The starting design is an 87-residue helical minibinder that lays three of its helices against the molybdopterin synthase sulfur carrier subunit from Chloroflexota. Every structure and binding effect described here is computed, not measured.

Target sequence: MPVVRFPPALKYYVEDHSEMEISASTVTELLAALVTRYPSLKFHLLDADGKLRRHFNVFVNGEHIRELAGLETKLKPEDKVILMASASGG

Starting design: PSEGEEELRRLLRIGRRVLRERDEEIYNLVMNVINDPSKALLGAKDRINKKMDEVEARREEFSEEEKEALMFLLNDALVALDKLEQQ

Modelled complex:
């Protein structure tokens, strides 16, 4: 299963997990699975249109998804997904 | 308090300080929304989004931590408004 790593401030909403395994085949499915498990994340990760909020960045194996297929980026079981809050260069 | 709560609390404290120092009008708007989103002024959501655009425009007036803190604080207000809209 892909592994997702959380920025420190988001740990508050995910029982202080720094990372977890999530069954998902796209970034969209990964985010949906997180919100299903932790409903309080819905408003912190996604805007009213269901898009990732602007202060978050998603990296798959070190590459920002804007350089990949965006939210439709496919995930393999060995992939590492990093959620980062707004940072320089992000 | 948990580690995540401490970190979120720290960022929000930084965000409140920086926003108040740099844009007291938006600071007051944001704090009013967070305290009671049902009493938010008309257009508050648009003004908050516009401020997020200004922060994201990479005006080198903020450190990385200040930018992160501002974005979390502004987003916290948007979350409060979005939750109200879904009642």
């Amino acid at each position: 299963m892909p592994v997702v790593r959380f920025p420190p401030a988001l740990k508050y909403y995910v029982e202080d997990h720094s990372e977890m395994e999530i069954s998902a085949s796209t970034v969209t499915e990964l985010l949906a699975a997180l919100v299903t498990r932790y409903p309080s994340l819905k408003f912190h990760l996604l805007d009213a249109d269901g898009k990732l909020r602007r202060h978050f960045n998603v990296f798959v194996n070190g590459e920002h998804i804007r350089e990949l297929a965006g939210l439709e980026t496919k995930l393999k079981p060995e992939d590492k997904v990093i959620l980062m809050a707004s940072a320089s260069g992000g | 308090p948990s580690e995540g709560e401490e970190e979120l609390r720290r960022l929000l404290r930084i965000g409140r300080r920086v926003l108040r120092e740099r844009d007291e009008e938006i600071y007051n708007l944001v704090m009013n929304v967070i305290n009671d989103p049902s009493k938010a002024l008309l257009g508050a959501k648009d003004r908050i989004n516009k401020k997020m655009d200004e922060v994201e425009a990479r005006r080198e007036e903020f450190s990385e931590e200040e930018k992160e803190a501002l974005m979390f604080l502004l987003n916290d207000a948007l979350v409060a408004l979005d939750k109200l809209e879904q009642q």

Binder helix 1 rests on target P8, A9, Y12 and Y13, while helix 3 gathers around target R54. Helix 4 runs from target S88 and A85, past H55, to the target's F43, H44 and R53. Below, residues belong to the binder unless marked as the target's.

The first mutant combines N49->D and N75->I. N49 hydrogen-bonds to target R54, and N75 hydrogen-bonds to target R53 while leaning on target H55. The pair is predicted to strengthen binding and becomes the current lead. D49 forms a salt bridge with target R54, whereas I75 only grazes the surface. The binder shifts, bringing L11 onto target A9 and both M52 and D53 to target H55, while E56 gives up its salt bridge. The new charge pair plausibly helps, but neither mutation is tested alone.

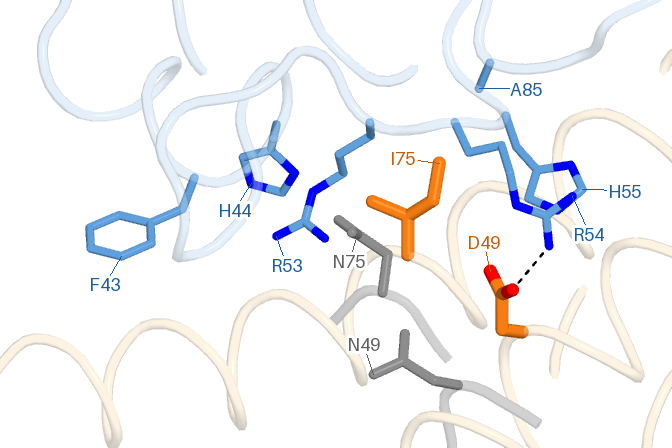
N49->D and N75->I near target H44, R53, R54 and H55, with old side chains gray, new ones orange and target residues blue. Each close-up shows one of several predicted models, with close polar atoms joined by dashes; the text counts only contacts that most of the models share.

Next come E5->P, where the glutamate lies against target Y12, and E68->I, where it lies against target P8. This mutant comes out far behind the current lead in the prediction, with no reliable placement on the target. Proline may disturb helix 1, or branched isoleucine may fit poorly beside target P8.

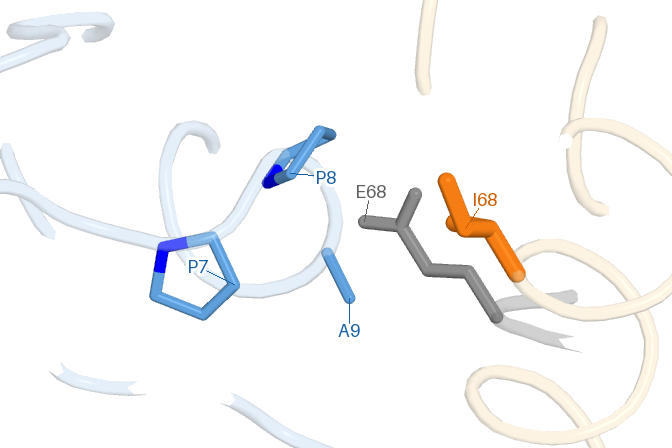
E68->I beside target P7, P8 and A9.

G4->Y replaces a glycine with a backbone hydrogen bond to target D16, and E64->S shortens a side chain that just brushes target G89. Together they are computed to be strongly unfavorable. No dependable complex emerges, so it is only a guess that the tyrosine ring crowds a close backbone approach.

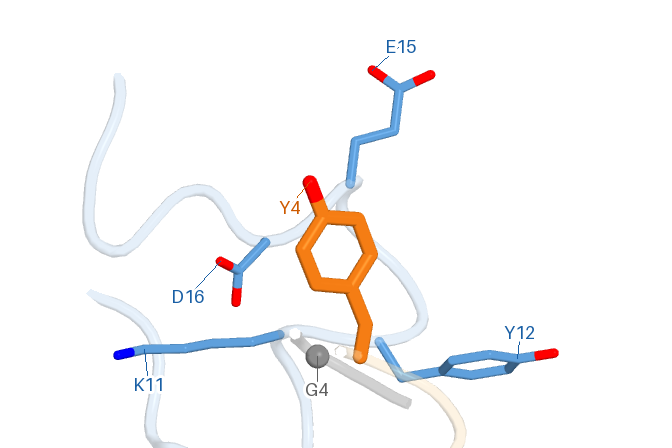
G4->Y with target K11, Y12, E15 and D16.

In the current lead, E56 hydrogen-bonds to target S86 and E85 skims target A48. Making E56->R and E85->D is predicted to weaken binding greatly, and the docking becomes uncertain. The charge reversal is the likelier cause, since this side of the target already carries arginines.

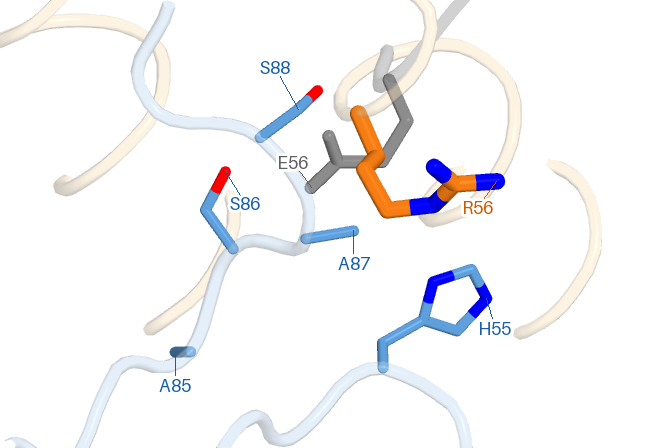
E56->R, laid onto the earlier design's pose, near target H55 and A85 through S88.

Another mutant pairs E3->R, at a backbone hydrogen bond to target D16, with E68->D, at the contact with target P8. It comes out behind in the prediction. R3 hardly reaches target D16, and D68 has no lasting contact. Aspartate keeps the charge but is one methylene shorter, which suggests that reach matters at 68.

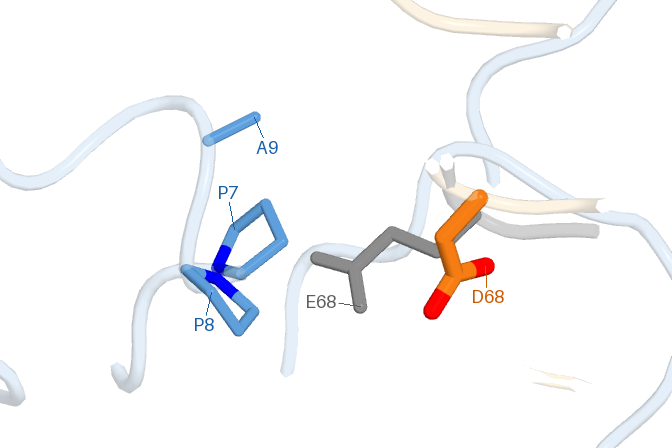
E68->D next to target P7, P8 and A9.

E5->K reverses the charge beside target Y12, and V79->A trims a side chain resting on target F43 and H44. The combination is computed to be favorable, and both mutations enter the current lead. K5 and A79 keep the same partners. I75 now settles against target H44 and F56, and D76 hydrogen-bonds to target H44, though E56 loses its bond to target S86. Alanine may let helix 4 seat more closely, but the lysine could also contribute.

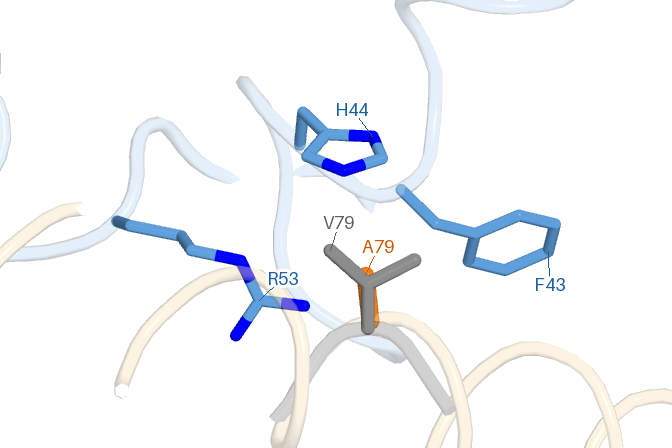
V79->A with target F43, H44 and R53.

E7 and E68 both touch target P8, and E7 also forms a salt bridge with target K11. With E7->D and E68->R, the mutant falls far behind in the prediction and has no trustworthy binding mode. Aspartate may be too short to serve both partners, and arginine may be too bulky or too positive at 68.

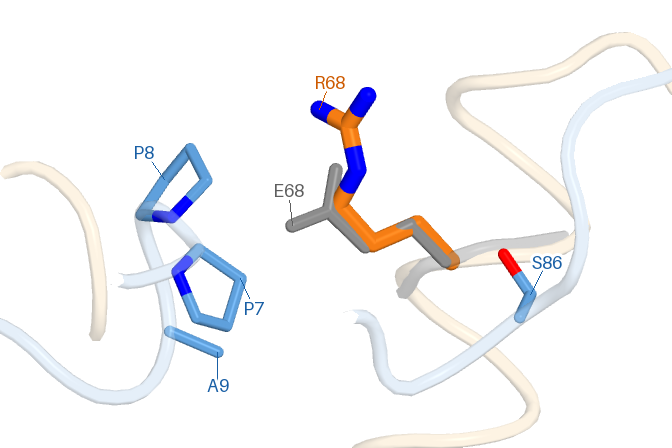
E68->R, superimposed on the earlier design's pose, near target P7, P8, A9 and S86.

E7->L removes the charge facing target K11, while F72->S removes a ring that sits against target A9, L10 and H44. These mutations are predicted to weaken binding. L7 keeps target P8 without the salt bridge, and S72 makes only glancing contact with target A9. M71 also leaves target H55, and D76 loses its hydrogen bond. Serine probably leaves a hydrophobic patch uncovered, though the lost charge pair may share the blame.

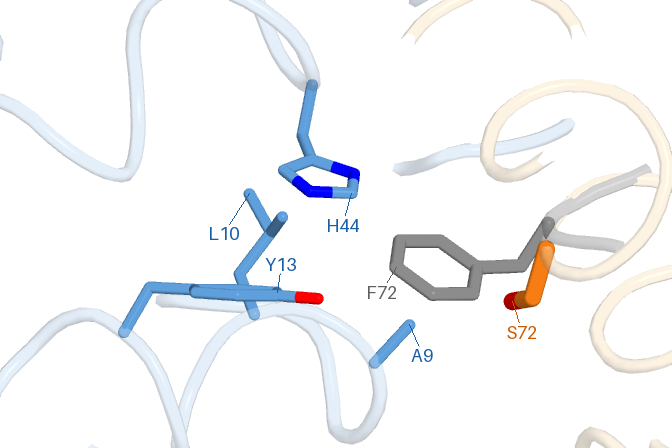
F72->S among target A9, L10, Y13 and H44.

On helix 3, D53->Q changes a residue that pairs with target R54 and hydrogen-bonds to target H55, and E56->D changes one loosely touching target H55 and A85 through A87. The computed effect is very unfavorable. Q53 merely grazes target R54, and although D56 finds the backbone of target S88, the more distant E7 salt bridge is lost. A neutral amide seems a poor substitute for the carboxylate at 53.

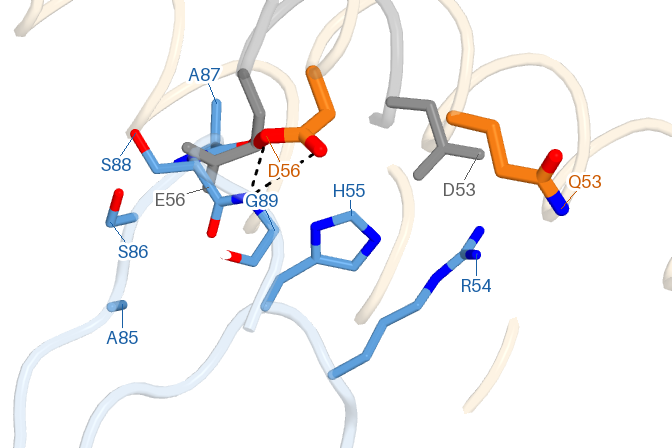
D53->Q and E56->D near target R54, H55 and A85 through G89.

On helix 1, E7 meets target P8 and K11, and L8 nestles against target Y12 and Y13. Introducing E7->A and L8->P is predicted to weaken binding sharply. A7 loses hold of the target, the new proline keeps only target Y12, and the backbone bonds from E3 and G4 to target D16 disappear. Proline cannot donate a helical hydrogen bond, so it may distort this whole segment.

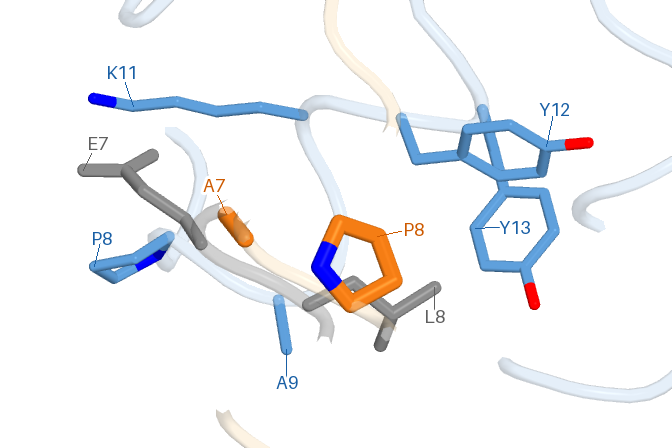
E7->A and L8->P facing target P8, A9, K11, Y12 and Y13.

L42->E alters a loop residue with no persistent target contact, and K67->F alters one lying against target S86. The prediction puts this mutant far behind. E42 stays off the target and F67 reaches target H55, but helix 1 loses contacts with target P8, K11 and D16. The ring may tilt the binder, or losing leucine may unsettle its fold.

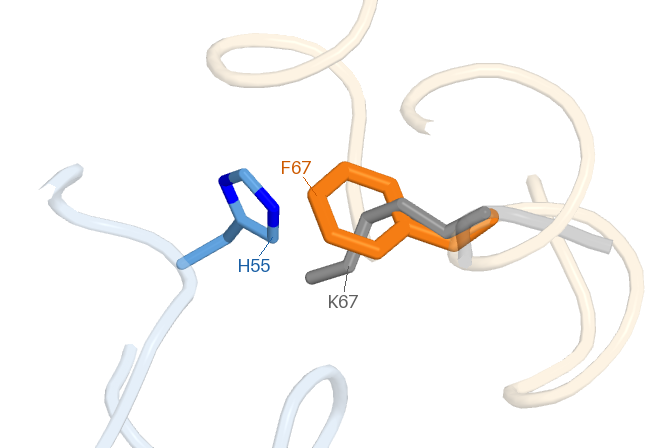
K67->F beside target H55, with the old binder laid onto the new pose.

S2 hydrogen-bonds to target D16, and D49 pairs with target R54. Replacing them through S2->M and D49->Y is computed to be highly unfavorable. The binder moves, leaving M2 free and Y49 against target A48. E56 gains polar contacts, including a salt bridge to target R53, but E7 loses its own and L11 leaves target P8 and A9. The original polar pairings probably help hold the binder in register.

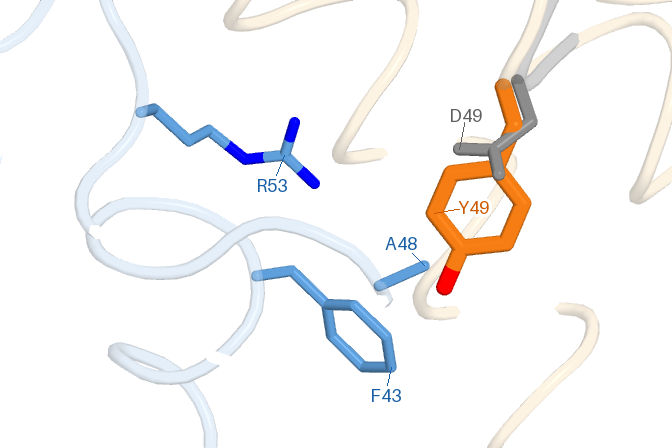
D49->Y near target F43, A48 and R53, with the old binder overlaid on the new pose.

M52->F puts a ring where methionine touches target H55, and D82->I replaces an aspartate that lies on target F43 and A48 and pairs with target R53. Predicted binding is much weaker, and no convincing arrangement is found. Losing the salt bridge and crowding the histidine are both plausible causes.

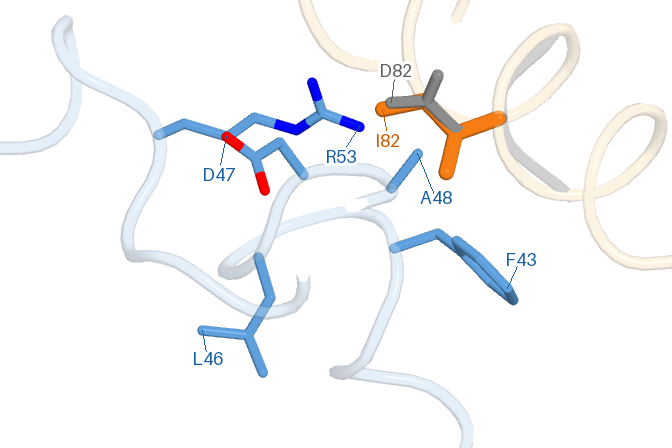
D82->I, placed on the earlier design's pose, near target F43, A48 and R53.

D49->L takes a carboxylate away from target R54, while A79->E introduces one where alanine meets target F43 and H44. This mutant comes out far behind in the prediction, without a well-defined pose. Leucine cannot replace the charge pair, and glutamate is probably too large and polar for the space at 79.

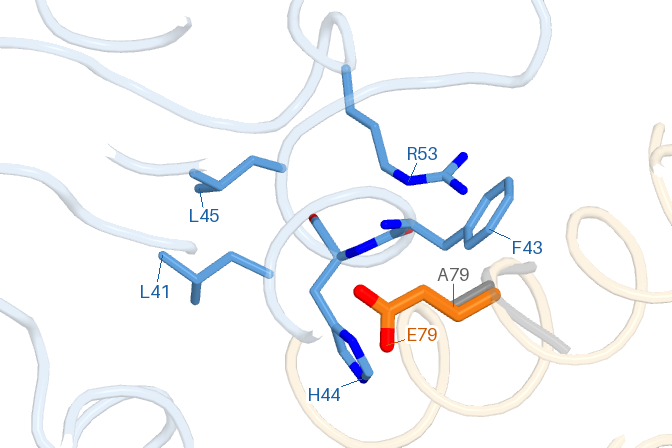
A79->E, laid onto the earlier design's pose, by target F43, H44 and R53.

Toward the end of helix 4, L81->I changes a residue with no regular target partner, and Q86->A shortens one resting on target F43. The mutant comes out ahead in the prediction and becomes the current lead. I81 remains off the interface and A86 still touches target F43, so the contacts do not explain the gain. Alanine's preference for helices may play a part.

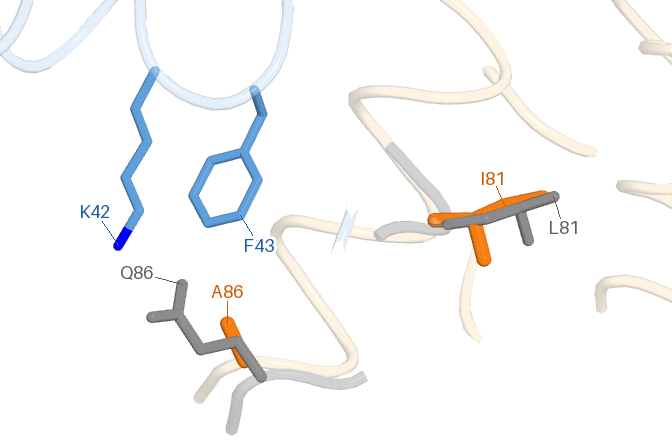
L81->I and Q86->A with target K42 and F43.

M52 and E56 both lean on target H55 in the current lead. The mutations M52->I and E56->T are predicted to weaken binding substantially. I52 retains the histidine, but T56 disengages, L11 and E68 leave target P8, and I75 leaves target F56. Shorter, beta-branched side chains may suit neither the helix nor the distance to the target.

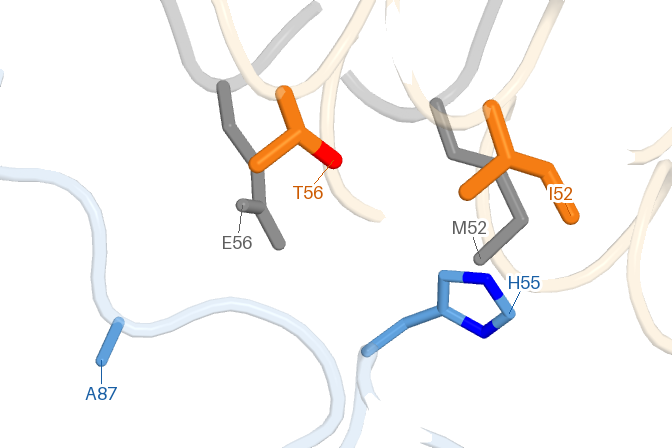
M52->I and E56->T near target H55 and A87.

S63->T in a loop and L84->Y on helix 4 both change residues without a stable target contact. Predicted binding is essentially unchanged, and the current lead stays. Neither new side chain engages the target, which probably explains the tolerance.

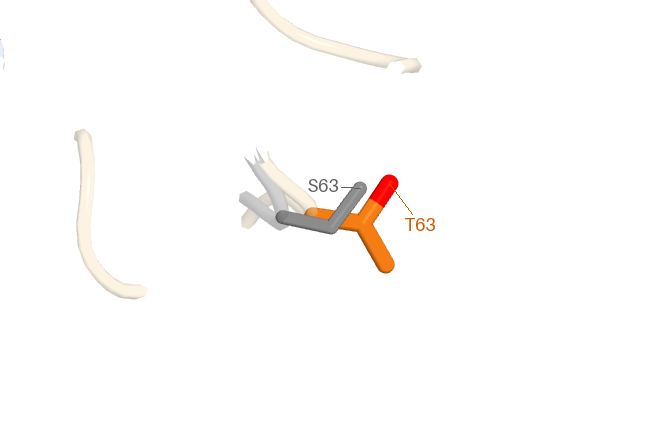
S63->T, with no target residue near enough to draw.

E7->L, at the contact with target P8 and K11, is now combined with M52->I, beside target H55. The pair is computed to be strongly unfavorable. L7 keeps target P8 and E3 takes over the salt bridge to target K11, but I52 only brushes target R54. L8 loses target A9, L11 loses target P8, and D53 loses its bond to target H55. Both helices appear to sit less well.

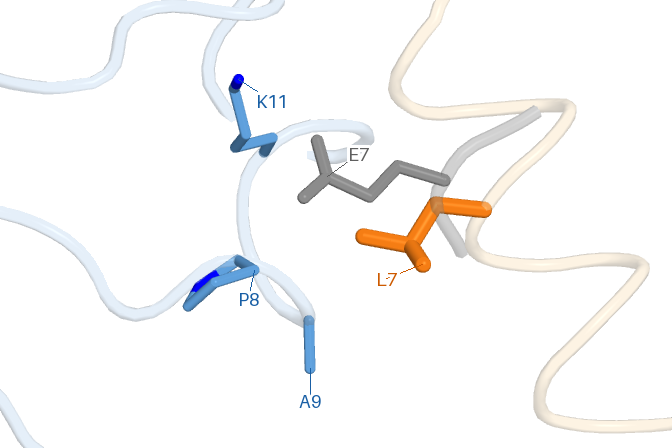
E7->L beside target P8, A9 and K11.

The same E7->L, again removing the partner of target K11, is paired with E56->T at the contact with target H55. The mutant lands far behind in the prediction. L7 stays on target P8, T56 scarcely meets the histidine, and E3 again pairs with target K11 while L8, L11 and D53 suffer the same losses. That shared pattern points toward E7->L, although its milder outcome alongside F72->S suggests that the accompanying mutation matters too.

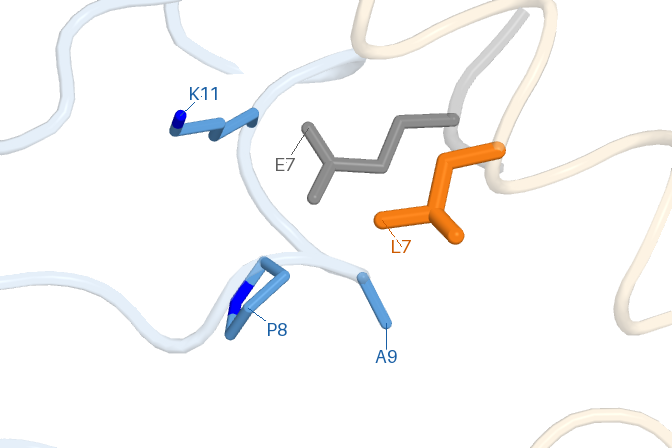
E7->L with target P8, A9 and K11 around it.

The best design overall carries E5->K, N49->D, N75->I, V79->A, L81->I and Q86->A. It comes out far ahead of the start in the prediction, with a confidently modelled interface.

Final design: PSEGKEELRRLLRIGRRVLRERDEEIYNLVMNVINDPSKALLGAKDRIDKKMDEVEARREEFSEEEKEALMFLLIDALAAIDKLEAQ

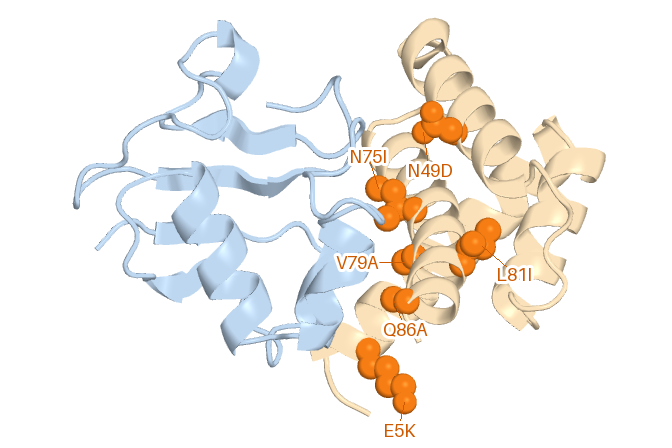
The whole final complex, with the target pale blue, the binder pale orange and side chains that differ from the start as orange spheres.

Because the mutations came in pairs, the preferences at single positions are inferences. The predictions favor carboxylates facing the target's basic residues: D49 and D53 for target R54, D82 for target R53, and E7 for target K11. Between these they favor hydrophobic cover, with L8 and L11 over the target's P8, A9, Y12 and Y13, F72 on target A9 and L10, and I75 on target H44 and F56. Long, flexible side chains suit target H55, as M52, E56 and M71 do, and glutamate is preferred at 68 beside target P8. Small alanines at 79 and 86 suit target F43, while S2 through G4 supply hydrogen bonds to target D16.

The predictions argue against removing those acidic partners, putting proline in helix 1, adding bulk at 4 or charge at 79, shrinking F72, or using beta-branched residues at 52 and 56. They favor keeping all three helices seated together, since mutants that gain a local contact while loosening helix 1 repeatedly fall behind.